# Minibinder design against Legionella VirK

The target is the VirK protein from Legionella.

Target sequence: MKTWTGSVSVIVLCLIINNAYADFTTNNALIVNFTELVKAVESGNDVKAIIHLDRCQITDPTTQSQLAQNLIGASTRFNFTQYLHYNVRVNGQLKDTVTTTMTSSVELPVPGVFWSVFGRLSVFDDDTATLYVDYFDPLHHQSHLVVEWRCDISNGKDTNGLVLINGF

Starting binder sequence: MSSSEIMEELVEKAIEEAKEIAKNNDLNDEEKIKLFMKILAEKAREHGLNIQIAFIEDDNLFIHVSSKDGQFLIAVDLEELLKRLS

All structures and binding effects described here are computed predictions rather than laboratory measurements.

## Candidate 1

With Arg45→Glu/Glu57→Gly/Leu73→Phe, the binder is predicted to underperform the baseline, here the starting design. Helix position 45 has no lasting target contact either way. On the first strand, Gly57 gives up the hydrogen bond and packing with target His144. On the third, Phe73 keeps leucine's contacts with target Val106, Leu108 and Trp115, adding packing on Glu107 and Tyr135. The binder shifts, no single edit can be blamed, and the baseline stays.

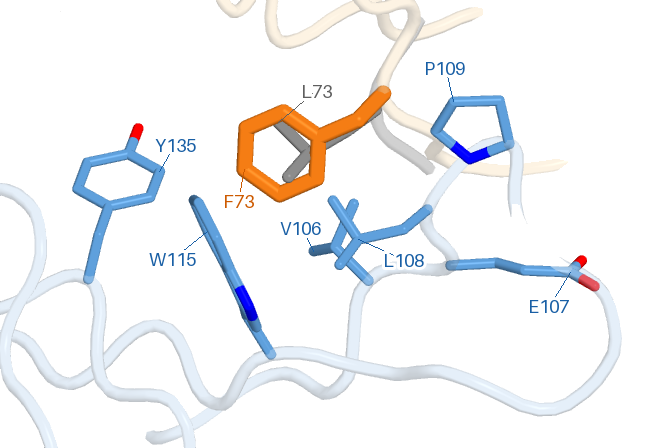
Leu73→Phe near target Val106, Leu108, Trp115 and Tyr135, with the old side chain gray, the new one orange and target residues blue. Dashes in these pictures mark polar contacts in a single prediction; some don't hold up in repeat predictions, and the text doesn't count them.

## Candidate 2

Were the binder to take on Gln52→Asn/Phe72→Leu/Leu73→Lys, the predicted result would be a large loss of binding. No reliable placement emerges, so the new contacts are unknown. In the baseline, Gln52 hydrogen-bonds to target Thr76, Phe72 only grazes the target, and Leu73 sits among hydrophobic side chains. A charged lysine there is a plausible but unisolated cause. The edits are dropped.

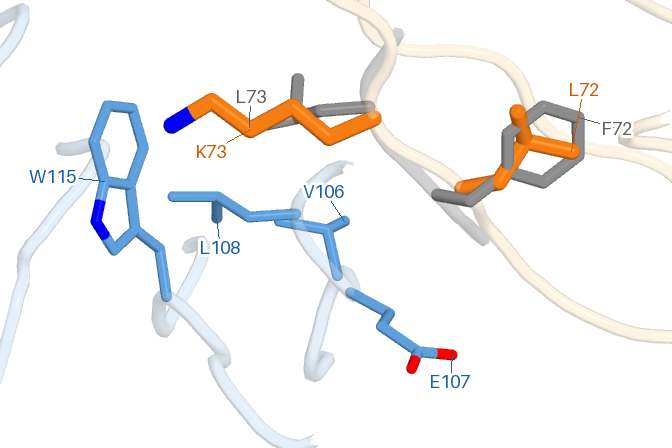
Leu73→Lys and Phe72→Leu, overlaid on the earlier design's pose, near target Val106, Glu107, Leu108 and Trp115.

## Candidate 3

Think of Ala75→Leu as a predicted upgrade to binding. Alanine, on the third strand, hardly reaches target Pro109, whereas leucine packs against it as the binder repositions. The longer side chain probably buries more of the nonpolar proline ring. This becomes the baseline.

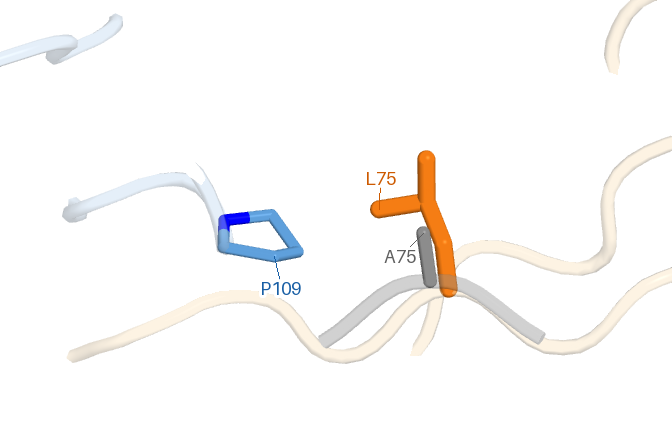
Ala75→Leu beside target Pro109.

## Candidate 4

For Phe55→Met/Ile56→Leu/Phe72→Val, predicted affinity is sharply down. Phe55 packs against target Leu67, Tyr135 and Leu145; methionine keeps only Leu145 and meets Ala68, Val147 and Trp149 instead. The backbone hydrogen bond of binder residue 56 moves from target Gln66 to Gln69, suggesting that the first strand has slipped, and Val72 only brushes Glu107. The binder also loses its Glu57 contacts with target His144 and its Leu75 contact with Pro109. The baseline stands.

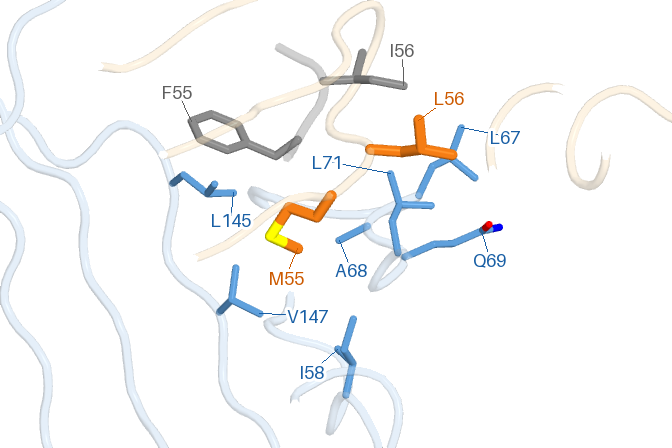
Phe55→Met and Ile56→Leu near target Leu67, Ala68, Gln69, Leu145 and Val147.

## Candidate 5

The predicted affinity class for Leu73→Asn is severely compromised. Asparagine still touches target Val106 and Leu108 but loses Trp115 and the backbone hydrogen bond to Glu107. Binder neighbors Gln71 and Phe72 lose packing too. A polar amide seems poorly suited to this hydrophobic patch, and Leu73 stays.

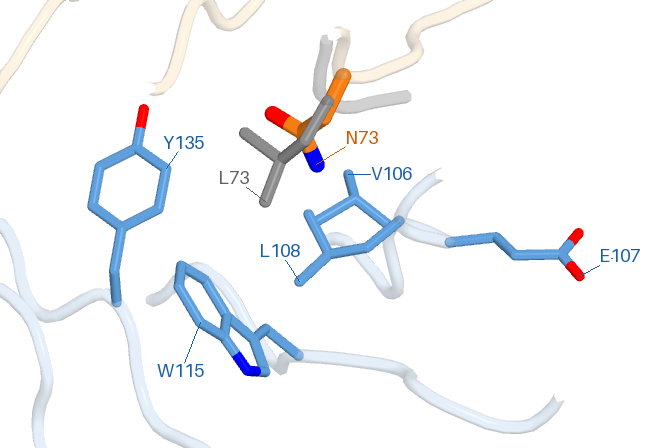
Leu73→Asn near target Val106, Glu107, Leu108 and Trp115.

## Candidate 6

Carrying Leu35→Tyr/Lys38→Tyr/Ala54→Leu, the binder is expected to fall far below the baseline. On the second helix, Tyr35 makes no persistent contact, while Tyr38 newly reaches target Ile72. Leu54 packs on target Leu71 but lacks alanine's backbone hydrogen bond with Ala68, and binder Phe55 leaves target Leu67. The added bulk may push the first strand out of place, though the edits cannot be separated. None is kept.

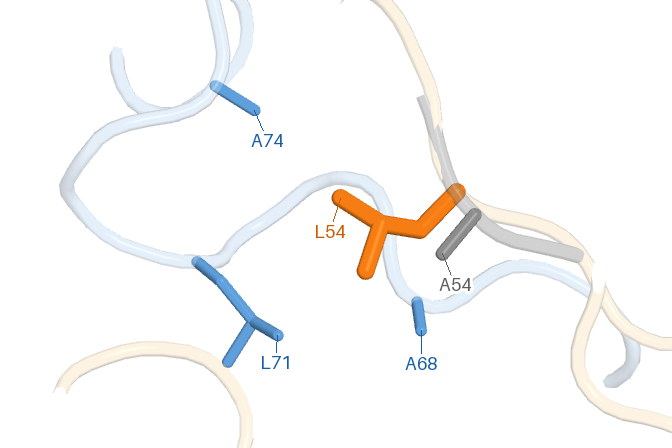
Ala54→Leu near target Ala68, Leu71 and Ala74.

## Candidate 7

Adopting Phe72→Pro would leave predicted binding essentially unchanged. Phenylalanine packs on target Glu107, which proline merely skims, and binder Gln71 loses its hydrogen bond to target Ser104. Proline often disrupts strands, so this tolerance suggests that the interface asks little of position 72. The baseline keeps Phe72.

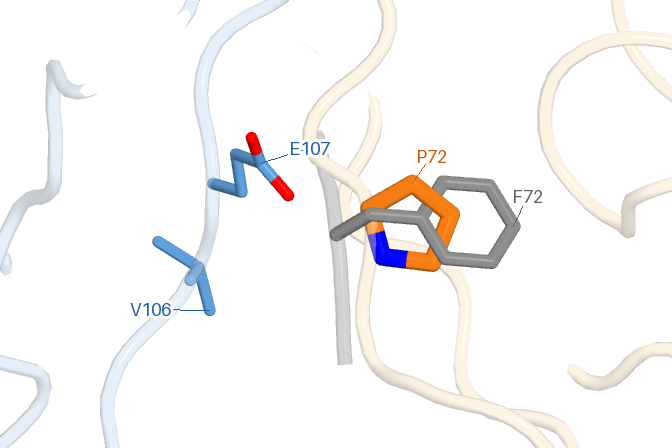
Phe72→Pro beside target Val106 and Glu107.

## Candidate 8

Consider Leu73→Tyr a predicted downgrade. Tyrosine retains leucine's packing partners and adds target Glu107 and Tyr135, but binder residues 71 and 73 both lose their backbone hydrogen bonds with Glu107. The ring is probably too large to let the strands pair closely, despite its wider reach. Leu73 remains.

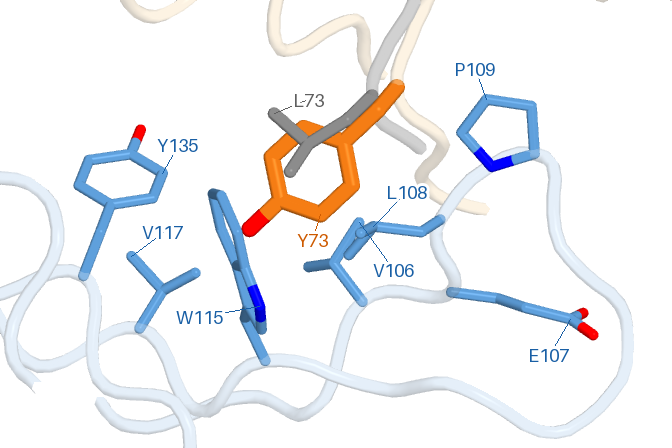
Leu73→Tyr near target Val106, Glu107, Leu108, Trp115 and Tyr135.

## Candidate 9

With Gln52→Val/Ile56→Met/Glu57→Phe, the affinity prediction drops steeply. Position 52 touches the target only lightly before and after, and Met56 adds contact with target Gln66. Phe57 packs on target Gln142 and His144 but cannot form glutamate's hydrogen bond to the histidine. As the binder shifts, its Gln71 loses hold of target Ser104, Val106 and Glu107. These polar losses may outweigh the new packing, and the baseline is unchanged.

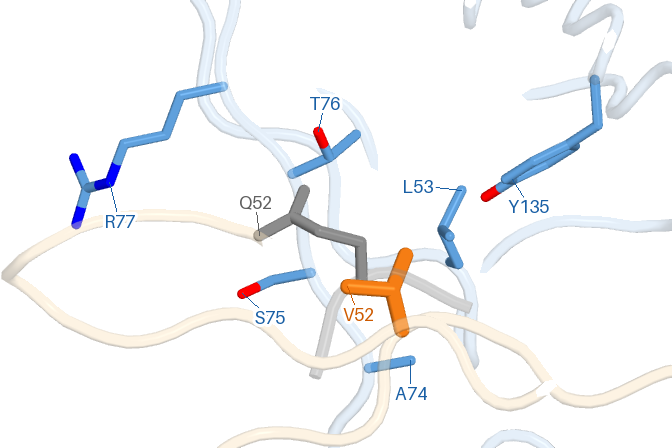
Gln52→Val near target Leu53, Ala74, Ser75, Thr76 and Tyr135.

## Candidate 10

His64→Leu falls in the severely compromised class of predicted affinity. Histidine, on the second strand, packs against target Val106, Val117 and Tyr135 and hydrogen-bonds to that tyrosine. Leucine loses the bond and Val117, and in the shifted pose binder Phe55 also leaves Tyr135. The site appears to need a polar partner for the tyrosine as well as packing, so His64 stays.

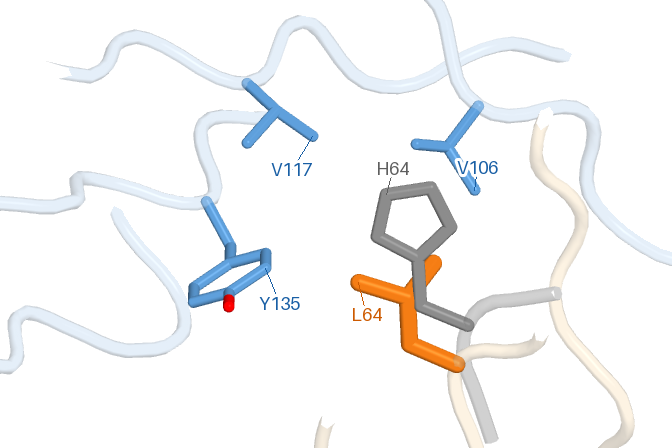
His64→Leu near target Val106, Val117 and Tyr135.

## Candidate 11

With Ser4→Arg, the binder is predicted to outperform the baseline. Serine, on the first helix, has no stable target contact, but arginine's long side chain reaches the backbone of target Glu107 and Leu108 and forms hydrogen bonds that likely add an anchor. The pose adjusts: binder Lys34 and Met37 pack on target Ala68, Ala54 hydrogen-bonds to Gln69, and Phe55 leaves Leu67. This is the new baseline.

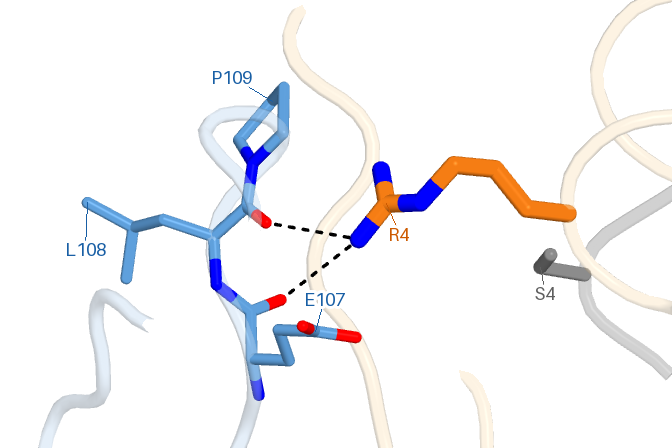
Ser4→Arg beside target Glu107, Leu108 and Pro109.

## Candidate 12

Were the binder to take on Ile56→Tyr, no real change in binding would be expected. Tyrosine keeps the backbone pairing with target Gln66, trading another hydrogen bond to that residue for packing on Gln66 and Ala68. The exchange seems to balance out, and the baseline retains Ile56.

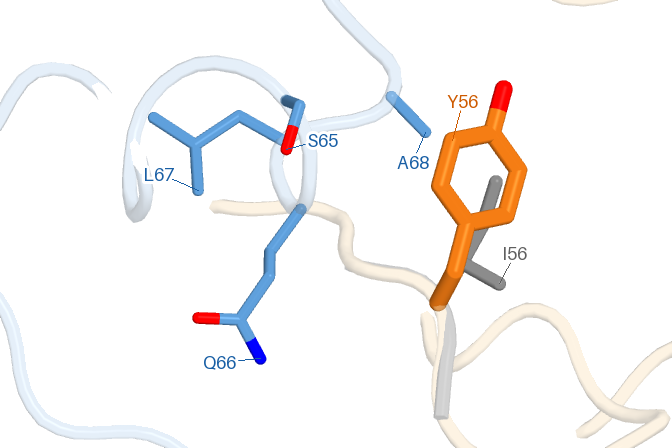
Ile56→Tyr near target Ser65, Gln66, Leu67 and Ala68.

## Candidate 13

Think of Ile53→Leu/Ile56→Tyr/Leu73→Ile as an upgrade to predicted binding. Leu53 holds target Tyr135 and Trp149 but releases Leu67, which Tyr56 now covers along with Gln66 and Ala68. Ile73 preserves leucine's packing and backbone bond, and its β-branched shape generally suits strands. Tyr56 alone was neutral, so the gain presumably involves the other edits or the combination, but the contacts do not settle which. All three enter the baseline.

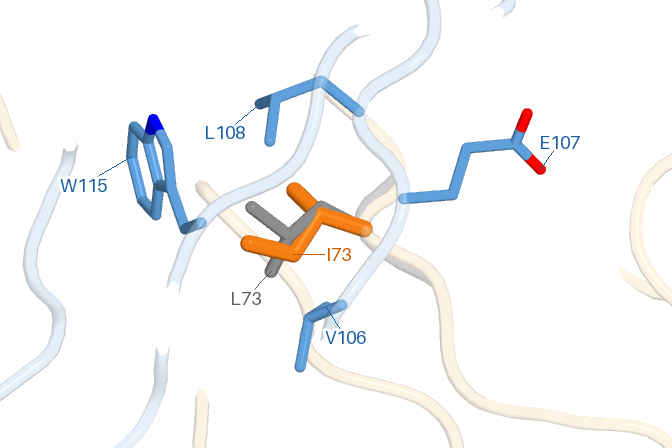
Leu73→Ile near target Val106, Glu107, Leu108 and Trp115.

## Candidate 14

For Phe72→Tyr, predicted affinity is flat. Both rings pack on target Glu107, and the added hydroxyl gains no hydrogen bond to the target. Binder Leu53 loses contact with target Trp149 at no evident cost. Phe72 stays.

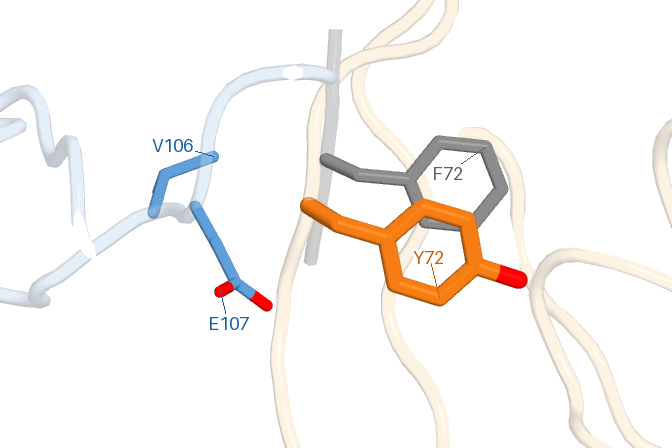
Phe72→Tyr beside target Val106 and Glu107.

## Candidate 15

The predicted affinity class for Phe62→Val is unaltered. The smaller valine still packs on target Trp115 from the second strand, and binder Leu53 picks up target Leu67. An aromatic ring appears unnecessary here, but the baseline keeps Phe62.

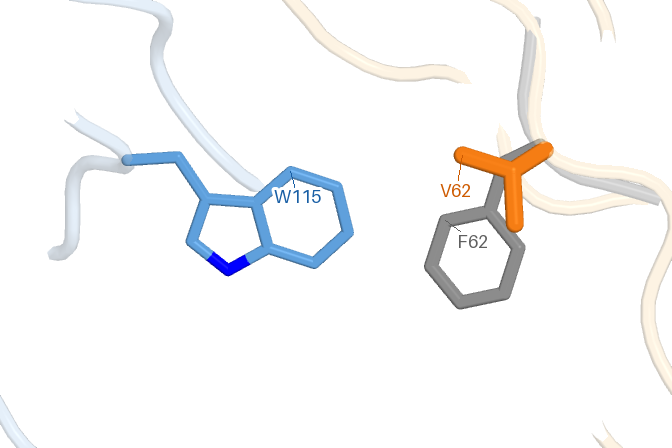
Phe62→Val beside target Trp115.

## Final design and what the target favors

The best design is candidate 13, which carries Ser4→Arg/Ile53→Leu/Ile56→Tyr/Leu73→Ile/Ala75→Leu. It is predicted to bind far better than the start, with a confidently modelled interface.

Final binder sequence: MSSREIMEELVEKAIEEAKEIAKNNDLNDEEKIKLFMKILAEKAREHGLNIQLAFYEDDNLFIHVSSKDGQFIILVDLEELLKRLS

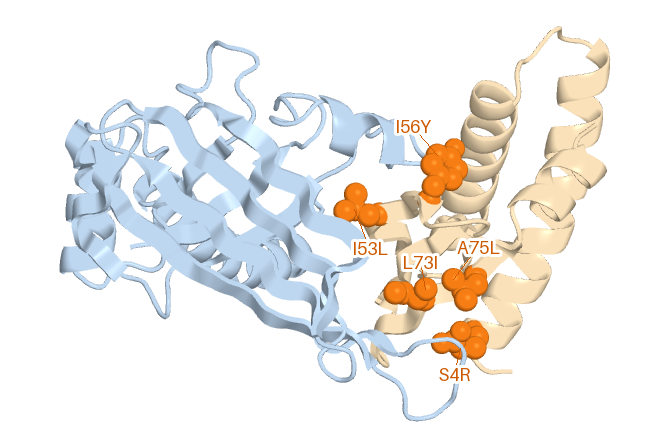
The whole final complex, with the target pale blue, the binder pale orange and side chains that differ from the start as orange spheres.

The predictions favor a binder that pairs its backbone with two stretches of the target: binder Ala54 and Tyr56 with target Ala68 and Gln66, and binder Gln71 and Ile73 with target Glu107. Position 73 suits a medium-sized aliphatic side chain against target Val106, Leu108 and Trp115. Nearby, binder Leu75 covers target Pro109, and Arg4 reaches the target backbone at Glu107 and Leu108.

Around target Tyr135, the models favor binder His64 as a hydrogen-bonding partner, with hydrophobic packing from Leu53 and Phe55. Ala54, Phe55 and Glu57, which bonds to target His144, look worth keeping, although they were replaced only alongside other edits. Binder positions 62 and 72 are more forgiving, and 56 accepts isoleucine or tyrosine.

The predictions argue against polar or aromatic residues at binder position 73, a purely nonpolar replacement for His64, and extra packing that comes at the expense of backbone pairing.